Q: How does a nanobody grip a site where exposed strands, the edges of helices and charged loops mix greasy patches with groups that need hydrogen-bond partners? The target is the transcription regulator PadR N-terminal domain-containing protein from a Candidatus Aminicenantes bacterium.

Target sequence: MRREMTYLSRIEEILLLAIWKLKENAYGIAIRRQVEKDTGISWLSEAIYAPLSRLKDKGYVTSIKAQRSTEKGGRPRIYYQLSPSGLGKLASLQKVNQSLWEGVPDLKKAAENG

Starting nanobody: QVQLVETGGGLVQPGGSLRLSCTASGFDFSGYWGTWYRQAPGKQRELVAVISSSGGITNYTDSVRGRFTISRDNTKNMVYLQMNSLKPEDTAVYYCNVQGLDSWGQGTQVTVSS

Computed backbone of the complex, before any changes:
Amino acid sequence: MRREMTYLSRIEEILLLAIWKLKENAYGIAIRRQVEKDTGISWLSEAIYAPLSRLKDKGYVTSIKAQRSTEKGGRPRIYYQLSPSGLGKLASLQKVNQSLWEGVPDLKKAAENG
Amino acid sequence: QVQLVETGGGLVQPGGSLRLSCTASGFDFSGYWGTWYRQAPGKQRELVAVISSSGGITNYTDSVRGRFTISRDNTKNMVYLQMNSLKPEDTAVYYCNVQGLDSWGQGTQVTVSS
């Protein structure tokens, strides 16, 4: 069993966050829109879906084909979920990130004065 | 420790109905998609039904669509499977789980025979 002693890649962390924010509505195009909203950057499909595949291989994300019960005749979609281990990893990263930013002031003001 | 408990199985005649229930100790289902699997003798475990965390998104394997209904009650930490119009080919041990959880209960035996 491999121990994870390092961060995920930046895009992998962003994707876990996007999936969590979308709750049960995390399907392909919704995830892409959420990542663009969160980063302010328009991403190529491969830049999104290749890291999603790696997260699935690591066991942090699962996917399933499903449809809303209120959309009779509606189009099935591939929905993505954080696994319990994926949520645990995201929670541990959140704690580390909070610690890393503790005590850091408004850097925009520092950059304006320099 | 996660302990999954499935109940509600039994012996029924073709055309009959059963309602399966799933609960867990040490694990809160409310944030995850719930799943039901089944395993017949000599066969691989197969996915039967899935339900999103709020209950609004579902899917079923083709052989049970229209006969089985997955549901949940997050206030009771429960997931259910209503099984109607049962057929001999539904005979199996039924297991509940969540996507990506690698812990299994004992399951509940469903036997459909005349």

A: It has to match both shape and polarity. Every structure here is modelled, so each effect on binding is a prediction, not a measurement. Numbering runs sequentially along each chain, with no antibody scheme. Swaps are always in the binder, and each variant is built on and compared with the reference, the best design so far.

Q: Suppose I claim that I57N makes a better binder than the starting design. Do you agree?

A: I disagree; it is predicted to bind far worse. In CDR2, Ile57 lies against target Glu24, Ala66, Gln67, Arg68 and Tyr79. Asparagine adds hydrogen bonds to Tyr79 and the Arg68 backbone but leaves Glu24 and Ala66, while binder Leu101 loses target Pro84. The new bonds probably cannot repay the lost nonpolar packing.

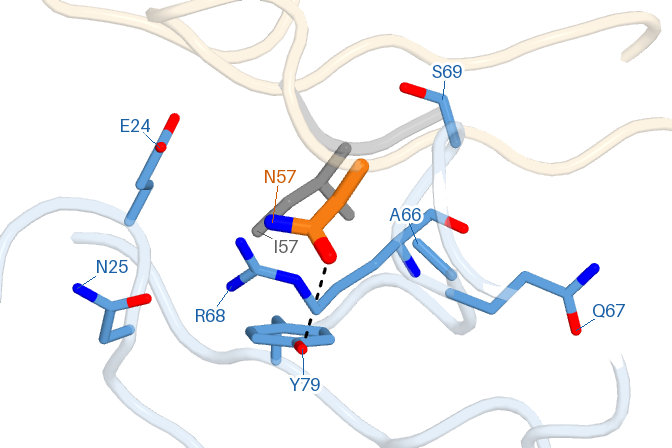
I57N near target Glu24, Ala66, Arg68 and Tyr79, with the old side chain gray, the new one orange and target residues blue. Here and below, any dashes link polar atoms that lie close in one sampled model; only those that persist from model to model count as bonds in the text.

Q: How would you characterise the impact of F27D/Y32E on the bound state?

A: The modelled bound state is destabilised. The CDR1 rings Phe27 and Tyr32 both rest on target Pro84. Neither acid keeps a steady contact, and binder Leu101 also leaves that proline. Its nonpolar ring likely offers carboxylates little in return for shedding water.

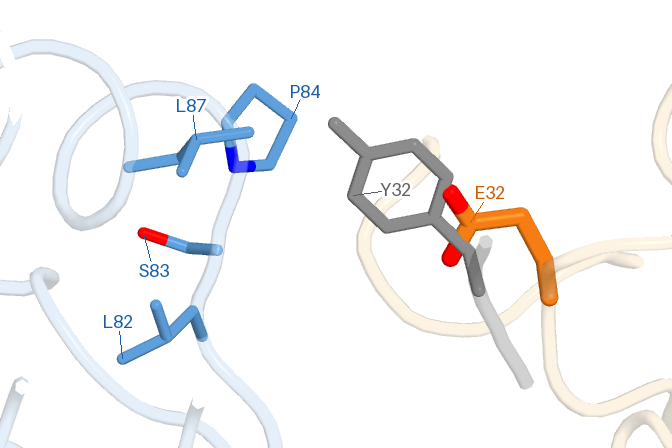
Y32E beside target Ser83, Pro84 and Leu87.

Q: Would L101M bind the target any differently from the reference?

A: Yes, it is expected to bind more weakly. Leu101 in CDR3 sits against target Pro84, which methionine only grazes. Binder Gln99 gains contact with target Ile64, but branched leucine seems to fit here better than a longer, more flexible chain.

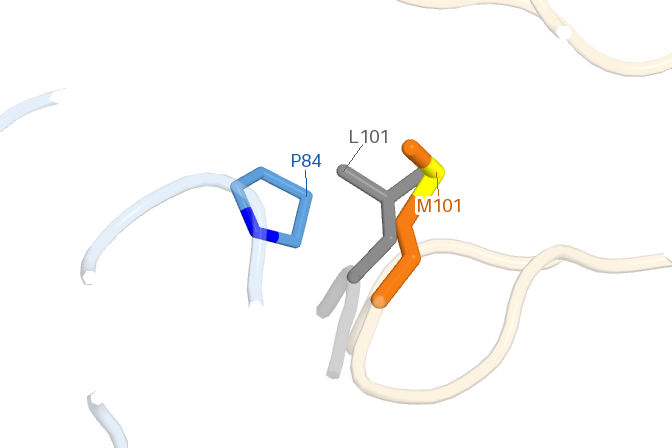
L101M beside target Pro84.

Q: Does G31Y/Q99P retain less affinity than the reference?

A: No, its predicted affinity is higher, and it becomes the reference. Gly31 in CDR1 has no steady contact, whereas tyrosine meets target Trp20, Gln81 and Leu82. Its side chain hydrogen-bonds to the Leu82 backbone, and its own backbone to Gln81. In CDR3, Pro99 keeps glutamine's contact with target Thr62 and adds Ile64, while binder Val98 reaches target Pro84. Tyrosine covers more surface and proline may stiffen its loop, but their contributions cannot be separated.

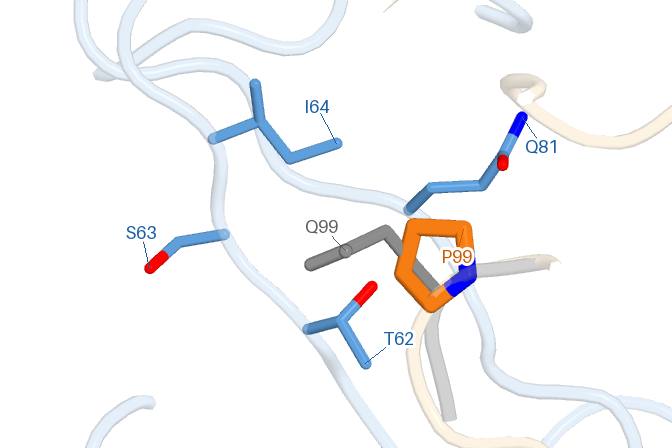
Q99P near target Thr62, Ile64 and Gln81.

Q: My claim is that P99D improves on this reference. Agree or disagree?

A: Disagree; predicted binding is about equal, and proline stays. Aspartate keeps target Thr62 but loses Ile64. Binder Tyr31 also lets go of target Gln81, and binder Ser53 loses a backbone hydrogen bond to target Glu24. The contacts do not explain why these losses cost so little.

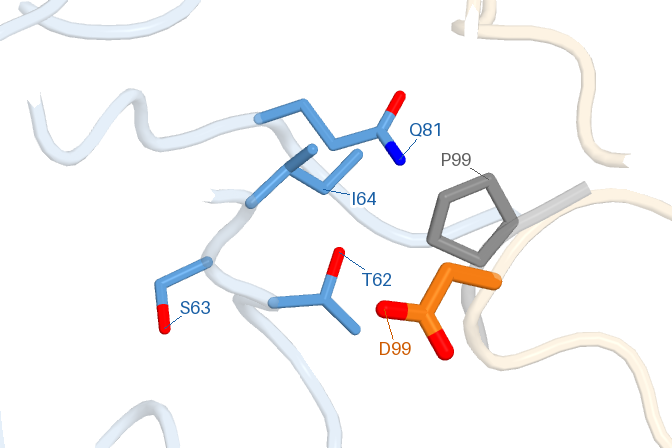
P99D near target Thr62, Ile64 and Gln81.

Q: What does N59Q/G100D do to the bound state?

A: It is strongly destabilised in the model. Asn59 in CDR2 touches target Lys65 and Ala66 and hydrogen-bonds to the Lys65 backbone; the longer glutamine keeps only Ala66. In CDR3, Asp100 settles against target Thr62, which glycine merely skims. Binder Pro99 shifts from target Ile64 to Gln81, which binder Tyr31 releases. Replacing glycine may distort the loop, though either swap could be responsible.

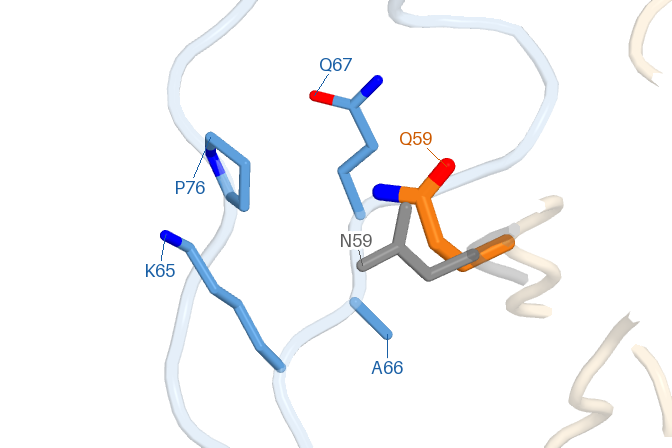
N59Q beside target Lys65, Ala66 and Gln67.

Q: Would S52E/P99I change how the nanobody binds?

A: Yes, predicted binding is far weaker. In the reference, Ser52 in CDR2 hydrogen-bonds to target Glu24, and binder Pro99 rests on target Thr62 and Ile64. The variant cannot be placed reliably, so its contacts are unknown. Repulsion between the two glutamates is plausible, but the isoleucine may matter too.

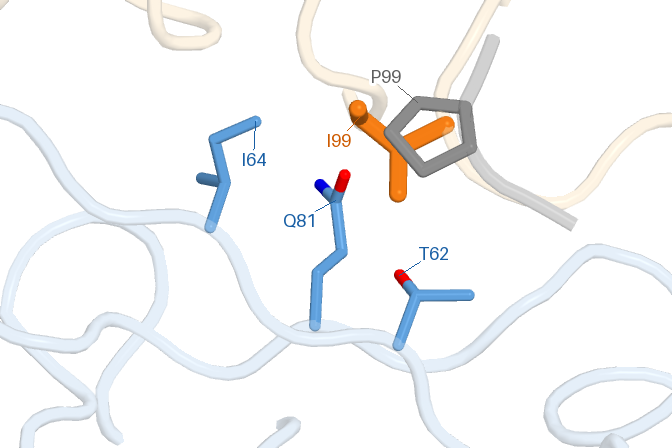
P99I with target Thr62, Ile64 and Gln81.

Q: Does G55Y/T58I hold less affinity than the reference?

A: Yes, it is predicted to hold less. In CDR2, Tyr55 only brushes target Glu24 and Ser69, as glycine does, and Ile58 lacks threonine's backbone-to-backbone hydrogen bond with target Gln67. Binder Val50 loses target Ile64, and binder Ile57 loses target Glu24 and Ala66. Together the swaps appear to unseat the loop.

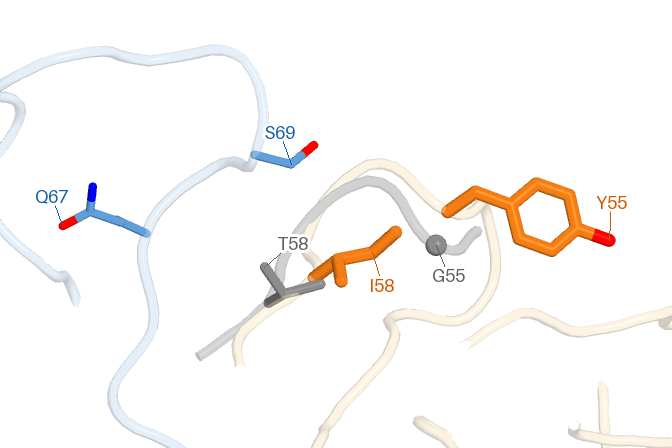
G55Y/T58I beside target Gln67 and Ser69.

Q: Say I call S52T/S54V a better binder than the reference. Would you agree?

A: No, it is computed to bind worse. Thr52 preserves the hydrogen bond to target Glu24, but Val54, also in CDR2, keeps only its backbone bond to that acid. Elsewhere contacts reshuffle: binder Trp33, for instance, trades target Ala66 for Ser63 and Tyr80. Putting hydrocarbon in place of a hydroxyl beside a carboxylate is a likely cost, though neither swap is isolated.

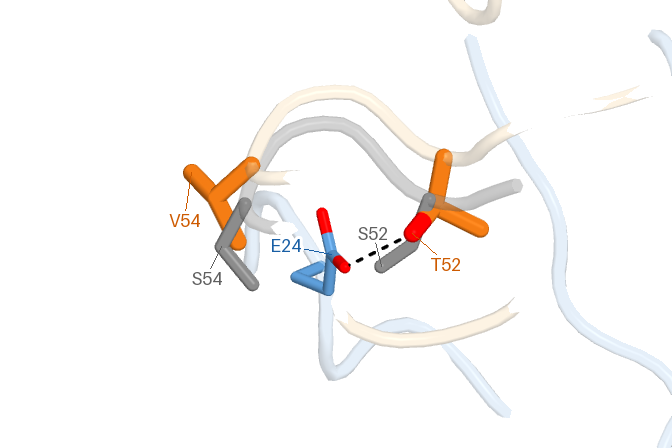
S52T/S54V around target Glu24.

Q: How does the bound state respond to Y32L/V50T?

A: It is predicted to be destabilised. Leu32 still meets target Pro84, but Thr50 in CDR2 hardly reaches target Ile64, where valine sits snugly. The hydrogen bonds from binder Tyr31 to target Gln81 and binder Ser53 to target Glu24 also go. A hydroxyl may suit that greasy isoleucine poorly, or leucine may be an incomplete substitute for the ring.

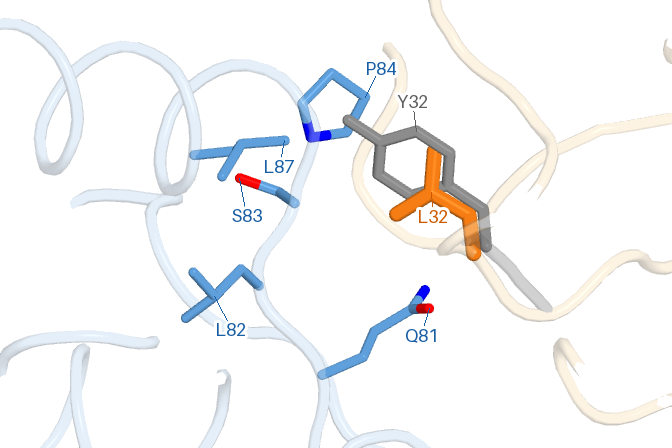
Y32L near target Gln81, Ser83 and Pro84.

Q: Would W33F bind any differently from the reference?

A: Yes, more strongly by prediction, and it is carried forward as the reference. Like tryptophan, Phe33 in CDR1 contacts target Ile64, Tyr79 and Gln81, with a backbone hydrogen bond to Gln81. It exchanges target Ala66 for Glu24, while binder Val98 leaves target Pro84. This lone swap earns the credit, perhaps because the smaller ring seats more easily against the strands.

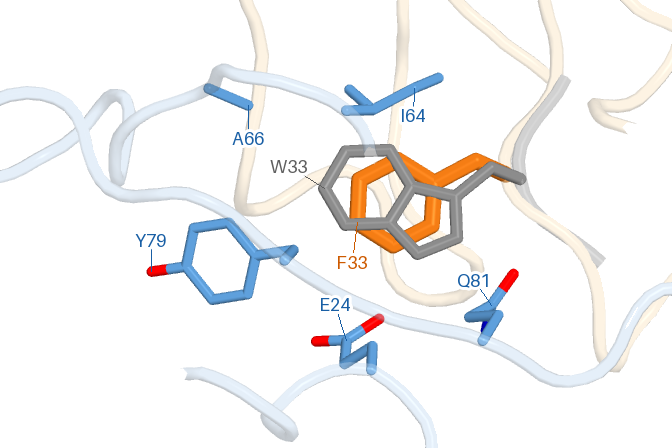
W33F among target Glu24, Ile64, Tyr79 and Gln81.

Q: Does Y31F/P99V retain less affinity than that reference?

A: Yes, far less in the model. Binder Tyr31 here touches target Trp20, Lys23, Gln81 and Leu82; phenylalanine keeps only Trp20 and forms neither hydrogen bond. Val99 covers target Thr62 and Ile64 as proline does. That points to the missing hydroxyl, although an effect of valine on loop shape remains possible.

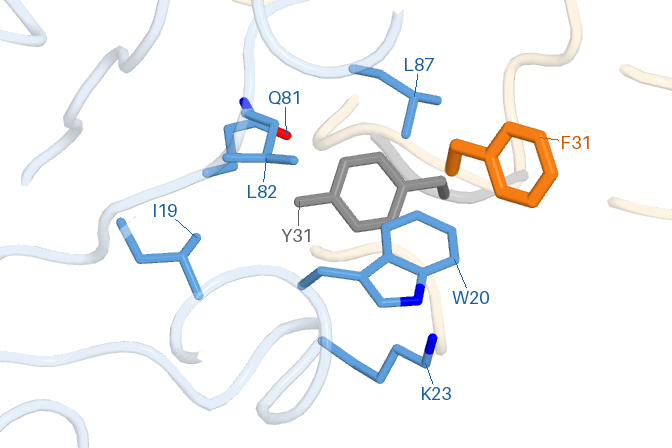
Y31F near target Trp20, Lys23, Gln81 and Leu82.

Q: I propose that T58D/N59F binds better than the reference. Agree or disagree?

A: Disagree; the predictions are about equal, so the reference stands. Asp58 keeps the backbone pairing with target Gln67 and adds a hydrogen bond to target Ser69. Phe59 retains target Ala66 but gives up Lys65, and binder Pro99 loses target Thr62. Gains and losses may cancel.

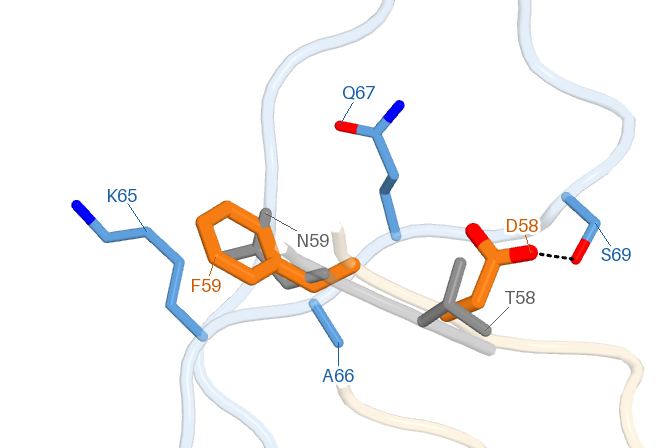
T58D/N59F along target Lys65, Ala66, Gln67 and Ser69.

Q: How would you describe the effect of Y32R/S52G on the bound state?

A: The computed complex is greatly destabilised. Binder Tyr32 lies on target Ser83 and Pro84, whereas arginine makes only glancing contact with that patch. Gly52 has no hydroxyl to offer target Glu24, and binder Tyr31 loses target Lys23 and Gln81. Loosening CDR1 and CDR2 together probably explains the size of the drop.

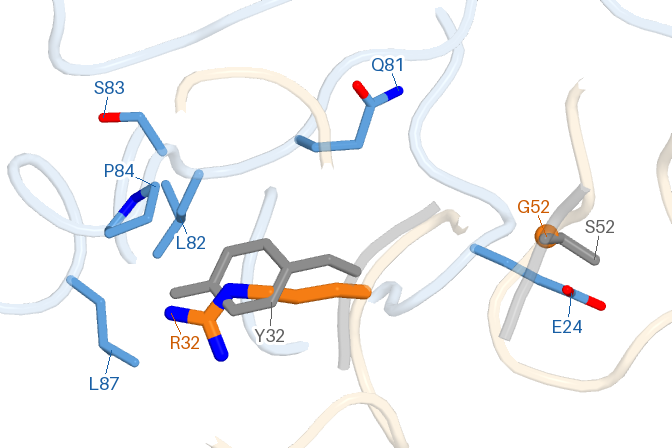
Y32R/S52G with target Glu24, Ser83, Pro84 and Leu87.

Q: Would Y31D/T35F alter the strength of binding?

A: Yes, it is expected to be far weaker. Asp31 scarcely reaches target Trp20 and Leu87, forfeiting tyrosine's packing and hydrogen bonds. Phe35 in CDR1 meets target Ile64 more fully than threonine does, but binder Pro99 loses that residue, and binder Phe33 loses its bond to target Gln81. The added ring may displace its neighbours more than it helps.

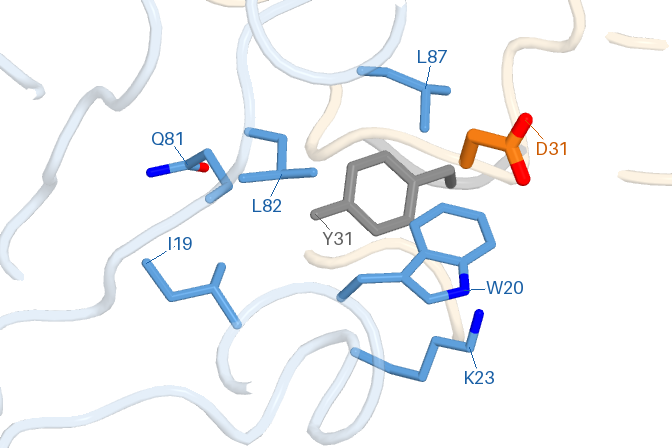
Y31D near target Trp20, Gln81, Leu82 and Leu87.

Q: Is Y31R/Y32S left with less affinity than the reference?

A: Yes, predicted affinity is much lower. Arg31 still leans on target Trp20, but lacks tyrosine's hydrogen bonds and brings positive charge close to target Lys23. Little Ser32 no longer covers target Ser83 and Pro84. Repulsion and lost packing plausibly outweigh a new hydrogen bond from binder Ser53 to target Glu24.

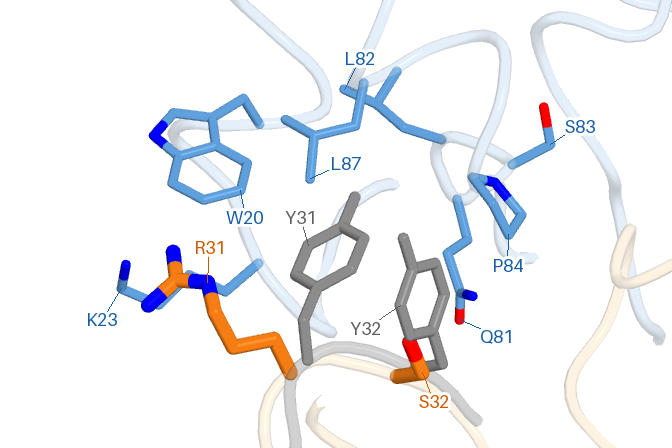
Y31R/Y32S near target Trp20, Lys23, Gln81 and Pro84.

Q: Take the claim that P99N is a better binder than the reference. Do you agree?

A: No, it is modelled to bind worse. Asparagine replaces proline's packing against target Thr62 and Ile64 with a hydrogen bond to Thr62, and binder Leu101 leaves target Pro84. CDR3 may shift, but polarity alone is no explanation, since aspartate is tolerated here in the earlier reference.

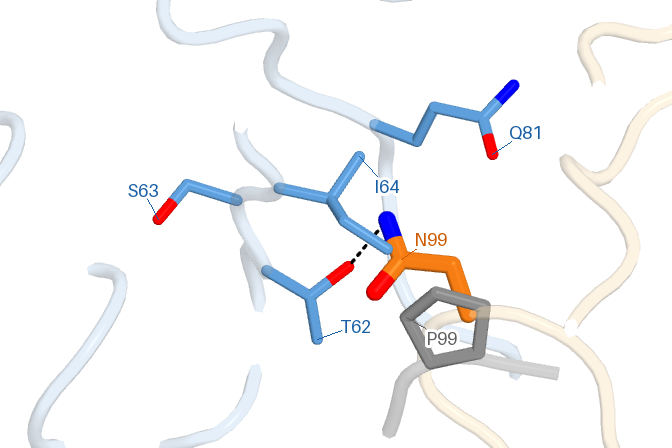
P99N near target Thr62, Ile64 and Gln81.

Q: Which design comes out best overall?

A: The one carrying G31Y/W33F/Q99P. It is predicted to bind far better than the start, with a confidently modelled interface.

Its sequence: QVQLVETGGGLVQPGGSLRLSCTASGFDFSYYFGTWYRQAPGKQRELVAVISSSGGITNYTDSVRGRFTISRDNTKNMVYLQMNSLKPEDTAVYYCNVPGLDSWGQGTQVTVSS

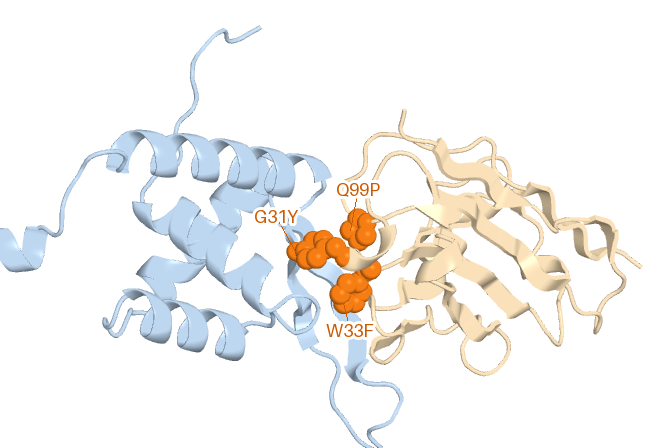
The whole complex, with the target pale blue, the binder pale orange and the G31Y/W33F/Q99P side chains as orange spheres.

Q: What does this target want from a binder?

A: In CDR1, the predictions favor aromatic rings: tyrosine at 31 to lie on target Trp20 and hydrogen-bond to the Leu82 backbone, tyrosine at 32 over target Pro84, and phenylalanine in preference to tryptophan at 33, against target Ile64, Tyr79 and Gln81.

In CDR2, they favor small hydroxyl side chains at 52 and 54 around target Glu24, nonpolar Val50 and Ile57 against the strands, and backbone pairing from binder Gly56 and Thr58 to target Ser69 and Gln67. In CDR3, they favor Leu101 on target Pro84 and proline at 99, though aspartate there fares about as well, as does the Asp58/Phe59 pair in CDR2.

They argue against charge at binder positions 31 and 32, an acid facing target Glu24, asparagine at binder position 57 or 99, and removing the hydroxyls that bond to the target. Much of this rests on paired swaps, so the predicted preferences are clearest at binder positions 33, 57, 99 and 101, where swaps appear alone.